How can an antibody cover a greasy patch without stranding the charges around it? That is the problem posed by the death effector domain of human DNA-binding death effector domain-containing protein 2, whose helices expose leucines, a valine and a phenylalanine among glutamates and arginines.

The target sequence is: SLHRMFEVVGGQLTECELELLAFLLDEAPGAAGGLARARSGLELLLELERRGQCDESNLRLLGQLLRVLARHDLLPHLAR

The starting antibody Fv is: VH: EVTLKESGPALVKPTQTLTLTCTFSGFSLSTSYMSGGWIRQPPGKALEWLANIWWDDDKSYNPSLKNRLTISKDTSKNQVVLTMTNMDPVDTATYYCARAPRALFLVWGQGTMVTVSS VL: DIQMTQSPSSLSASVGDRVTITCLASEDIVDLLAWYQQKPGKAPKLLIYAAELLFSGVPSRFSGSGSGTDYTLTISSLQPEDFATYYCQQSDDYLGTFGGGTKVEIK

Folding the sequences together gives this model.
């Protein structure tokens, strides 16, 4: 399922990778619901889903973000 | 807000070594997983990437210039430093530093013009 | 060593025009391509990363597309503040090669 994939992928993102994603995706640091407030990769991915940027039928953003992170090892999880 | 400022000499003679310093404000190199980079632009010409340094002190250099370039950082001073040896008039350019996670240049300094002439 | 060939080198356009700029990589860069805008006397600004992702605060009239070796920046309706020089850049881990630039001028 989608949320199981978020747990697997999000659980493998490092603190460095999460900081970079927050920088790339947040327009206003400290805004309510900002990605800099995410405590884990799972939390960050759930926020992307809440924003409508990821869902079961559209994982393109997540895929490209993983490529920016050079985490090609995680891309197979998105196909499932 | 993160800002970057380049500092160094405006005029360098041929064969001398150029040392440029980039100082970060509003952001700490010692507590963040970010990297810095240098790009130059000769007057009226295209951008040319020079070097990157990562948070873990890994480095990369433009292959055509790698024998002349050294990049380093001093996280206690919040600085990234570029040294370029054997300067030539063709190296006359505006030199930019930038915050460069994974070679994406997110935030740029205003640039510093370096003229190489005798 | 990856080379980036950008075309055209310059173009003239009117406000409201659709503008398309292309960038060819000498080898597959797997969508790790960025686009920058530079106005005279100013540092470049990031517009697009990962070929198609719009950076924060960039107007939606800018879009990126492409894959493999062929990439395109499109400005759907040119505005007065868009007259600038645009650069593509291969943004892989250890390579930062820029294209030659495209100057967009007022017709």
């Amino acid at each position: 399922s989608l949320h199981r994939m978020f747990e697997v992928v999000g659980g493998q993102l490092t603190e460095c990778e999460l900081e970079l994603l927050a920088f790339l995706l947040d327009e206003a640091p400290g805004a309510a619901g900002g990605l800099a407030r995410a405590r884990s990769g799972l939390e960050l991915l759930l926020e992307l889903e809440r924003r409508g940027q990821c869902d079961e039928s559209n994982l393109r953003l997540l895929g490209q973000l993983l490529r920016v992170l050079a985490r090609h090892d995680l891309l197979p999880h998105l196909a499932r | 807000e993160v800002t970057l400022k380049e500092s160094g000499p405006a005029l360098v003679k041929p064969t001398q070594t150029l040392t440029l310093t980039c100082t970060f404000s509003g952001f700490s190199l010692s507590t963040s997983y970010m990297s810095g980079g240098w790009i130059r632009q000769p007057p009226g010409k295209a951008l040319e990437w020079l070097a990157n340094i990562w948070w873990d002190d890994d480095k990369s250099y433009n292959p055509s210039l790698k024998n002349r370039l050294t990049i380093s950082k001093d996280t206690s001073k919040n600085q990234v430093v570029l040294t370029m040896t054997n300067m030539d008039p063709v190296d006359t350019a505006t030199y930019y530093c930038a915050r460069a996670p994974r070679a994406l240049f997110l935030v740029w300094g205003q640039g510093t013009m370096v003229t190489v002439s005798s | 060593d990856i080379q980036m060939t950008q075309s055209p080198s310059s173009l003239s356009a009117s406000v409201g025009d659709r503008v398309t700029i292309t960038c060819l990589a000498s080898e597959d860069i797997v969508d790790l391509l960025a686009w920058y805008q530079q106005k005279p006397g100013k540092a470049p600004k990031l517009l697009i990363y990962a070929a198609e992702l719009l950076f924060s605060g960039v107007p939606s009239r800018f879009s990126g597309s492409g894959s493999g070796t062929d990439y395109t920046l499109t400005i759907s309706s040119l505005q007065p503040e868009d007259f600038a020089t645009y650069y593509c850049q291969q943004s892989d881990d250890y390579l930062g090669t820029f294209g030659g630039g495209t100057k967009v001028e007022i017709k």

All structures here are computed, and effects on binding are estimated from them rather than measured. Binder residues carry HC or LC for the heavy or light chain, and unmarked residues belong to the target. Numbering runs sequentially along each chain.

What does LC Leu32Trp, in CDR-L1, do to the starting design? Predicted affinity decreases. The leucine rests against Val68, whereas the tryptophan design cannot be placed reliably. The indole may be too bulky for this spot.

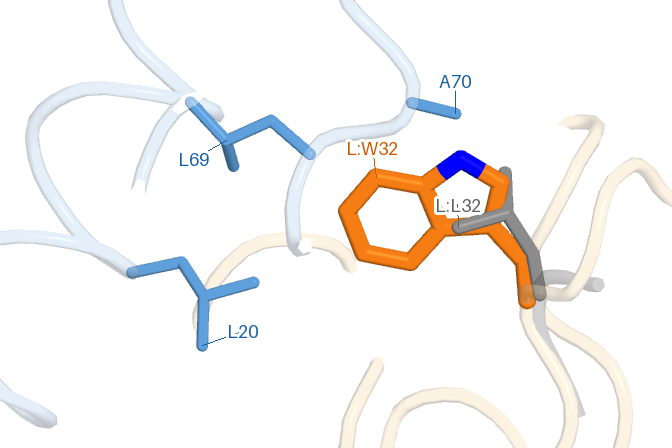
LC Leu32Trp near Leu20, Leu69 and Ala70, with the old binder overlaid on the new pose, the old side chain gray, the new one orange and target residues blue. Only one of the repeated predictions is pictured each time, with dashes for its possible hydrogen bonds; the text follows the consensus of the predictions, so the two can differ.

How does HC Met34Leu, in CDR-H1, compare? It is predicted to be neutral and is not kept. Methionine touches Phe23, but the leucine model is too uncertain to show whether that contact survives.

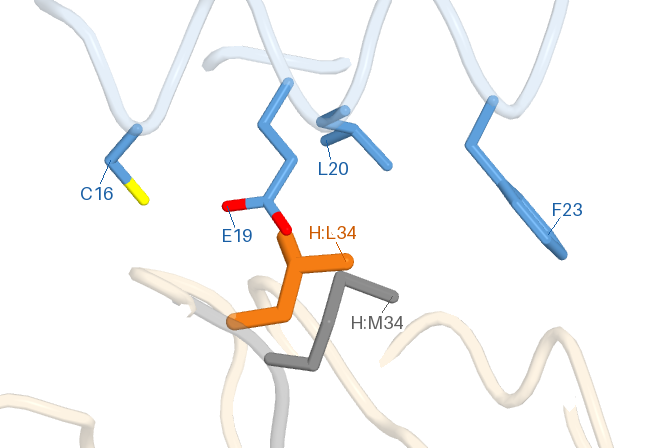
HC Met34Leu beside Cys16, Glu19, Leu20 and Phe23.

What about HC Met34His + LC Asp93Trp? The pair is predicted to diminish binding. It replaces the methionine on Phe23 and a CDR-L3 aspartate with no stable target contact. No dependable pose emerges, and this design cannot separate the two effects.

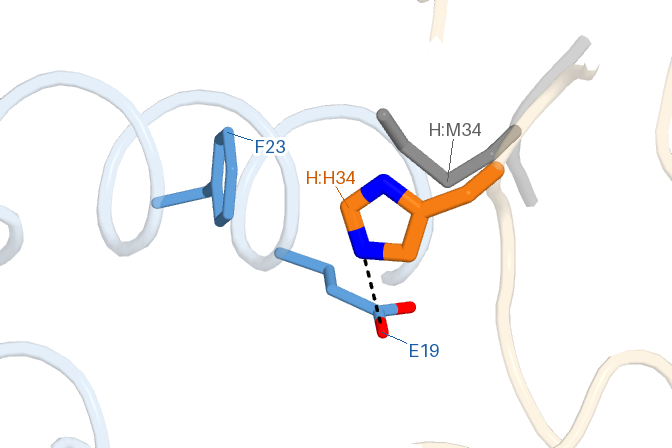
HC Met34His with Glu19 and Phe23.

And LC Asp93Trp alone? It is predicted to be deleterious, so it could account for the previous result without the histidine. The aspartate has no regular partner to lose and the new pose is uncertain, which leaves the cause open.

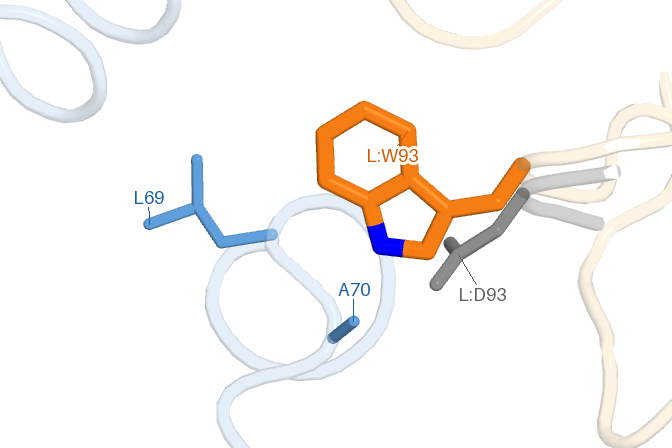
LC Asp93Trp near Leu69 and Ala70.

What follows from LC Ile29Leu, in CDR-L1? Predicted affinity increases slightly, and this becomes the working design. Neither isomer steadily touches the target, but LC Phe55 now meets Phe23, suggesting an indirect effect on how the loops sit.

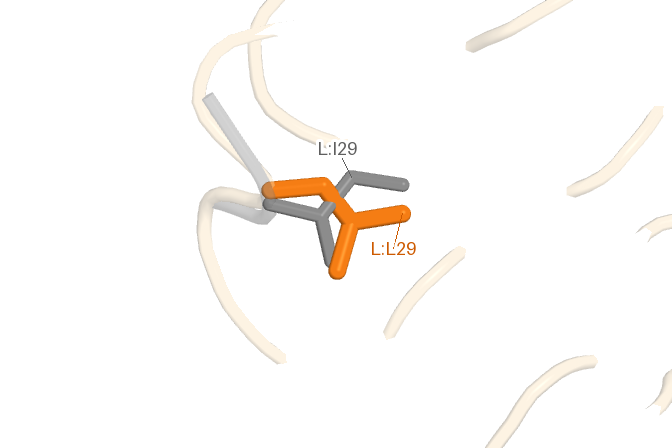
LC Ile29Leu, with no target residue close enough to draw.

How does CDR-L1 take LC Val30Gln + LC Leu32Val? Together they are predicted to boost binding slightly, and both are kept. LC Val30 only grazes Arg67, while the longer, polar glutamine lies against His72 and hydrogen-bonds to it. LC Val32 retains the Val68 contact and adds Arg67, though HC Val107 leaves Phe23. Either edit could be responsible.

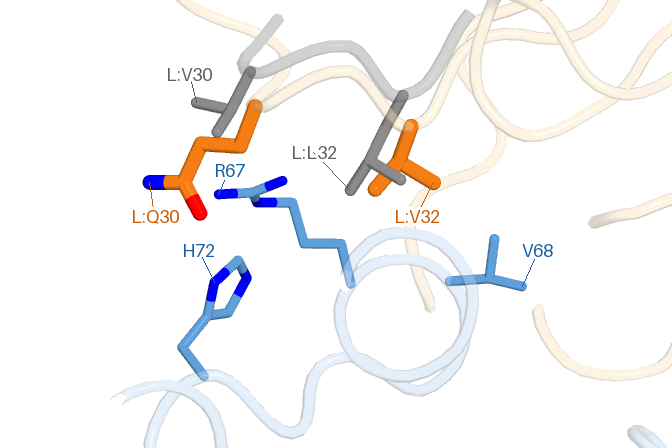
LC Val30Gln + LC Leu32Val with Arg67, Val68 and His72.

What if LC Gln30Asp puts a charge there? Predicted affinity is essentially unchanged, so glutamine stays. Aspartate preserves the hydrogen bond to His72 but not the packing. Elsewhere, new contacts with Ala70, Phe23 and Pro29 come with the loss of one between HC Trp55 and Cys16.

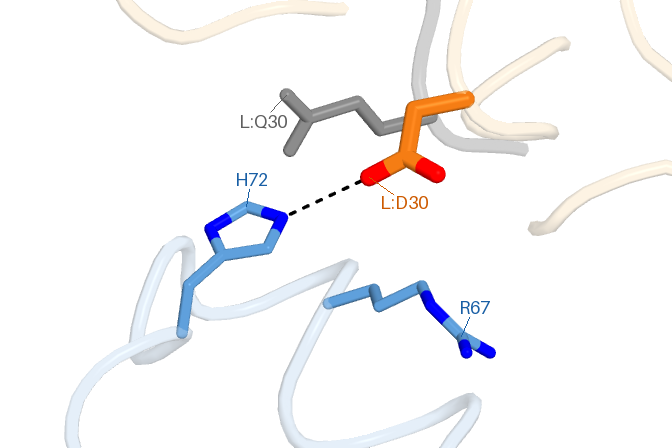
LC Gln30Asp beside Arg67 and His72.

And the longer acid, LC Gln30Glu? This too is predicted to be neutral and is set aside. The His72 hydrogen bond persists, while those from HC Ser32 to Glu19 and from HC Arg102 to the Leu69 backbone disappear. An amide or an acid seems to serve His72 about equally well.

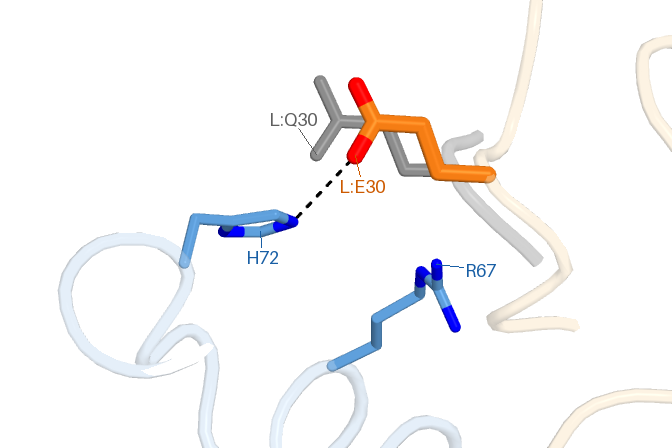
LC Gln30Glu beside Arg67 and His72.

What happens next door with LC Asp31Tyr? Predicted affinity decreases sharply. The aspartate has no consistent target contact in the working design, and the tyrosine version yields no trustworthy pose, so contacts do not explain the drop.

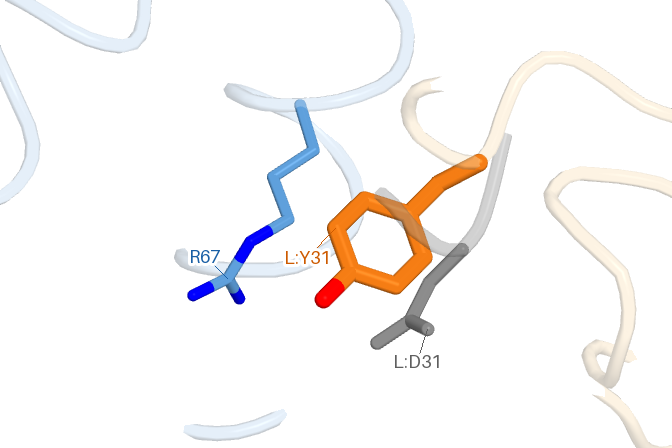
LC Asp31Tyr near Arg67.

How does HC Pro101Leu, in CDR-H3, fare? It is predicted to be beneficial and joins the working design. Proline touches Leu20, whereas leucine spans Leu20 and Leu24, plausibly burying more of the nonpolar patch. LC Asp31 gains a salt bridge to Arg67, and LC Leu54 reaches Pro29. At Glu19, HC Tyr33 packing replaces contacts from HC Ser32, HC Met34 and HC Arg99.

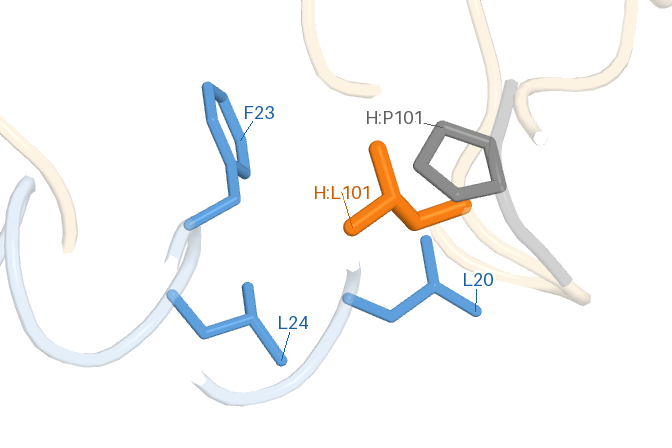
HC Pro101Leu with Leu20, Phe23 and Leu24.

What comes of two added acids, HC Tyr33Glu + LC Gln30Asp? They are predicted to diminish binding. The CDR-H1 tyrosine hydrogen-bonds to Glu15 and covers Glu15, Cys16 and Glu19, but glutamate keeps only Cys16. LC Asp30 trades His72 for a salt bridge to Arg67, the pose shifts, and HC Leu101 loses both target leucines. Since the aspartate was neutral earlier, repulsion between HC Glu33 and the target's acids is a likely cause, though it is not tested alone.

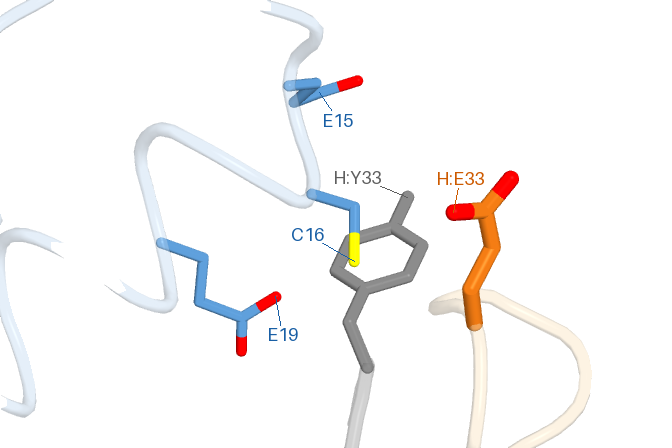
HC Tyr33Glu with Glu15, Cys16 and Glu19.

What is the effect of HC Trp55Val, in CDR-H2? Predicted affinity decreases. Valine still touches Cys16, but HC Tyr33 loses Glu15 and Glu19, and new polar contacts to Glu19 and Glu27 apparently do not compensate. The large indole may help position that tyrosine.

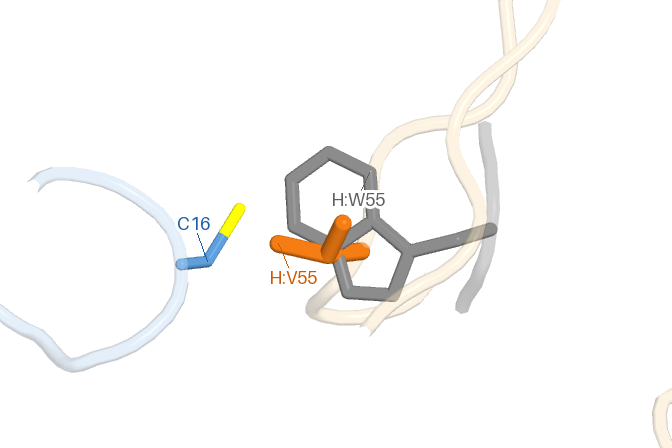
HC Trp55Val beside Cys16.

How does CDR-H3 respond to HC Arg99Tyr + HC Leu106Tyr? The combination is predicted to be deleterious. HC Tyr99 loses the arginine's faint contact with Phe23, while HC Tyr106 sits on that ring as leucine did. HC Tyr33 moves from Glu15 and Cys16 to Glu17, a rearrangement that cannot be assigned to either edit.

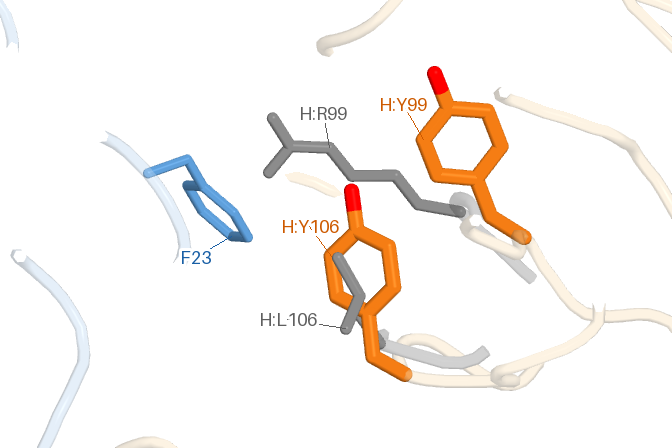
HC Arg99Tyr + HC Leu106Tyr around Phe23.

What do larger side chains do in LC Val32Leu + LC Leu53Phe? Predicted affinity decreases. LC Leu32 adds Val68 to its Arg67 contact, and LC Phe53, in CDR-L2, adds Arg60 to Leu61 and Gln64. However, the binder shifts, and HC Thr31 takes over Glu15 and Cys16 from HC Tyr33. Extra local packing may come at the expense of the overall fit.

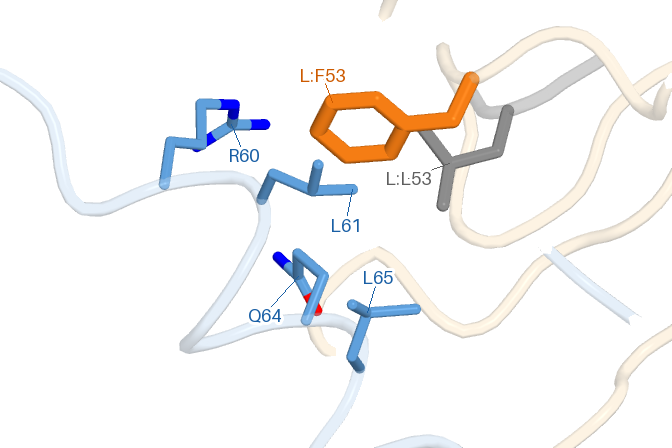
LC Leu53Phe with Arg60, Leu61, Gln64 and Leu65.

And small polar ones, in LC Val32Thr + LC Leu53Ser? These are predicted to diminish binding greatly. The valine leans on Arg67 and the leucine on Leu61 and Gln64, and with both replaced no credible pose is found. Lost nonpolar packing is a reasonable explanation, with each edit's share unknown.

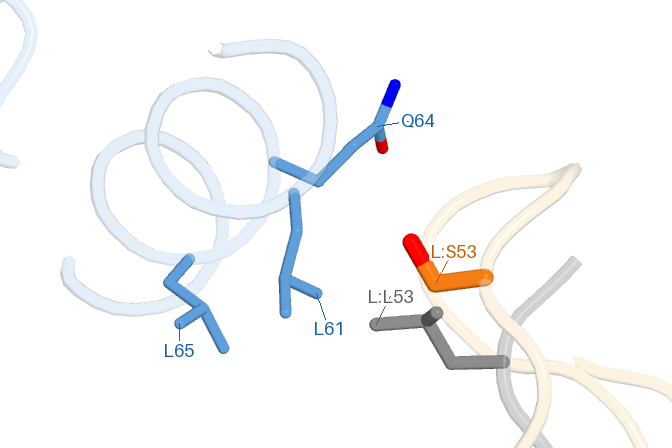
LC Leu53Ser with Leu61, Gln64 and Leu65.

Where does HC Leu104Phe, in CDR-H3, lead? It is predicted to be deleterious. The ring settles against Val68, which leucine only brushes, and other contacts form with Glu19, Leu24 and the Arg67 backbone. Yet HC Tyr33 lets go of Glu15 and Glu19, which may outweigh those gains.

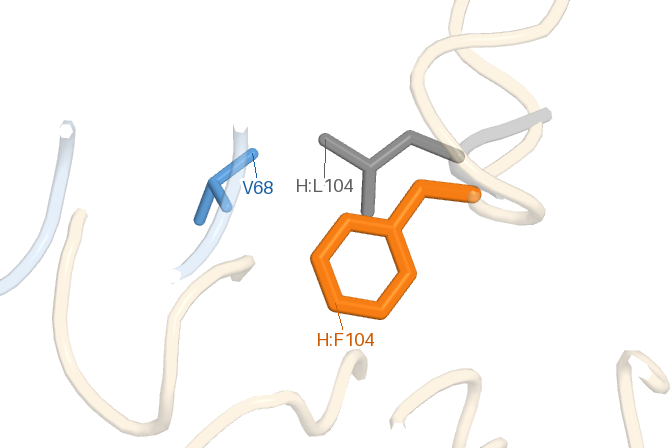
HC Leu104Phe beside Val68.

What about HC Arg102Met, in the same loop? Predicted affinity decreases. Methionine keeps the packing against Leu69 and adds Leu20, but cannot replace the arginine's hydrogen bond to the Leu69 backbone. LC Leu54 also leaves Pro29. A hydrogen-bond donor may suit this position better than extra nonpolar contact.

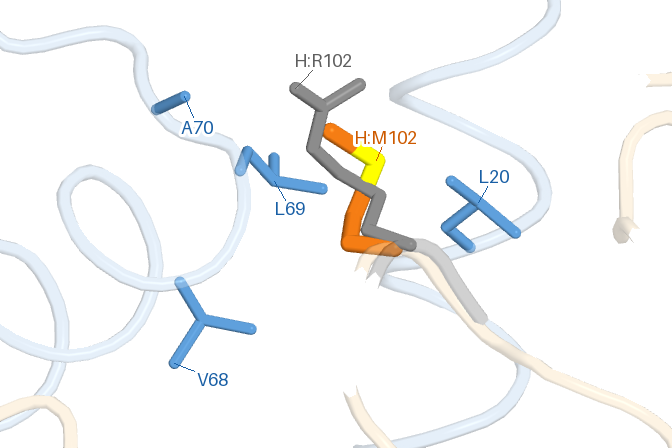
HC Arg102Met with Leu20, Val68, Leu69 and Ala70.

How does an aromatic ring fare in HC Met34Tyr? The edit is predicted to diminish binding. Methionine has no steady contact in the working design, and tyrosine reaches Leu20 and Phe23. However, HC Tyr33 loses its packing against Glu15, LC Gln30 its hydrogen bond to His72, and LC Asp31 its salt bridge to Arg67.

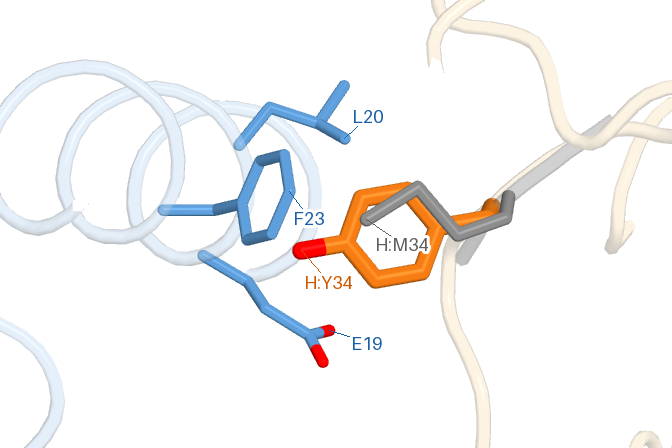
HC Met34Tyr with Glu19, Leu20 and Phe23.

And HC Met34Phe? Predicted affinity increases, and the edit is kept. Phenylalanine also reaches Leu20 and Phe23, but with no contacts lost elsewhere. The rings differ only by a hydroxyl, which suggests that this group is hard to accommodate here because of its size or polarity.

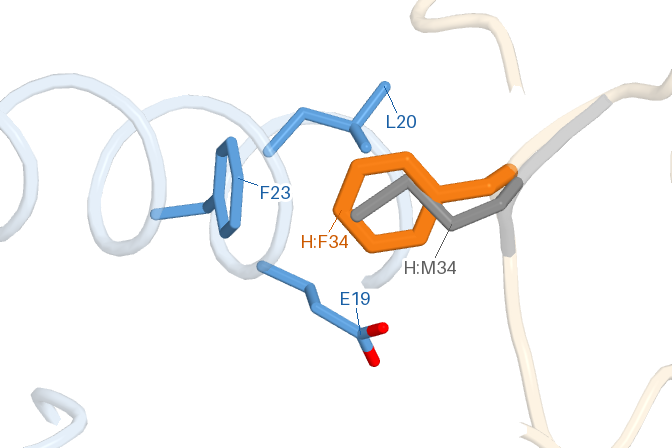
HC Met34Phe with Glu19, Leu20 and Phe23.

The best design overall carries HC Met34Phe + HC Pro101Leu + LC Ile29Leu + LC Val30Gln + LC Leu32Val. Its predicted affinity is far above that of the start, and its interface is modelled with moderate confidence.

Its sequence is: VH: EVTLKESGPALVKPTQTLTLTCTFSGFSLSTSYFSGGWIRQPPGKALEWLANIWWDDDKSYNPSLKNRLTISKDTSKNQVVLTMTNMDPVDTATYYCARALRALFLVWGQGTMVTVSS VL: DIQMTQSPSSLSASVGDRVTITCLASEDLQDVLAWYQQKPGKAPKLLIYAAELLFSGVPSRFSGSGSGTDYTLTISSLQPEDFATYYCQQSDDYLGTFGGGTKVEIK

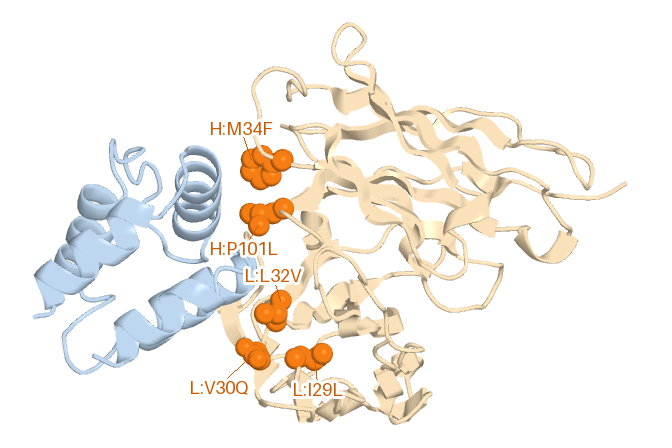
The final complex, with the target pale blue, the binder pale orange and side chains that differ from the start as orange spheres.

So what does this target want from a binder? The predictions favor nonpolar cover for Leu20, Phe23 and Leu24, supplied by HC Phe34 and HC Leu101 alongside HC Leu106, LC Tyr49 and LC Phe55. Around Glu15, Cys16 and Glu19 they favor the aromatics HC Tyr33 and HC Trp55, and at Leu69 they prefer HC Arg102 to methionine. The light chain offers polar partners, with LC Gln30 at His72, LC Asp31 at Arg67, LC Glu52 at Arg60 and LC Ser56 at Glu27, plus modest nonpolar side chains in LC Val32 and LC Leu53.

The predictions disfavor tyrosine at HC 34 and the large rings tried at LC 31, LC 32, LC 93 and HC 104. Paired edits also caution against an acid at HC 33 and small polar residues at LC 32 and LC 53. Above all, they tend to disfavor a new local contact when it comes with HC Tyr33 slipping off Glu15.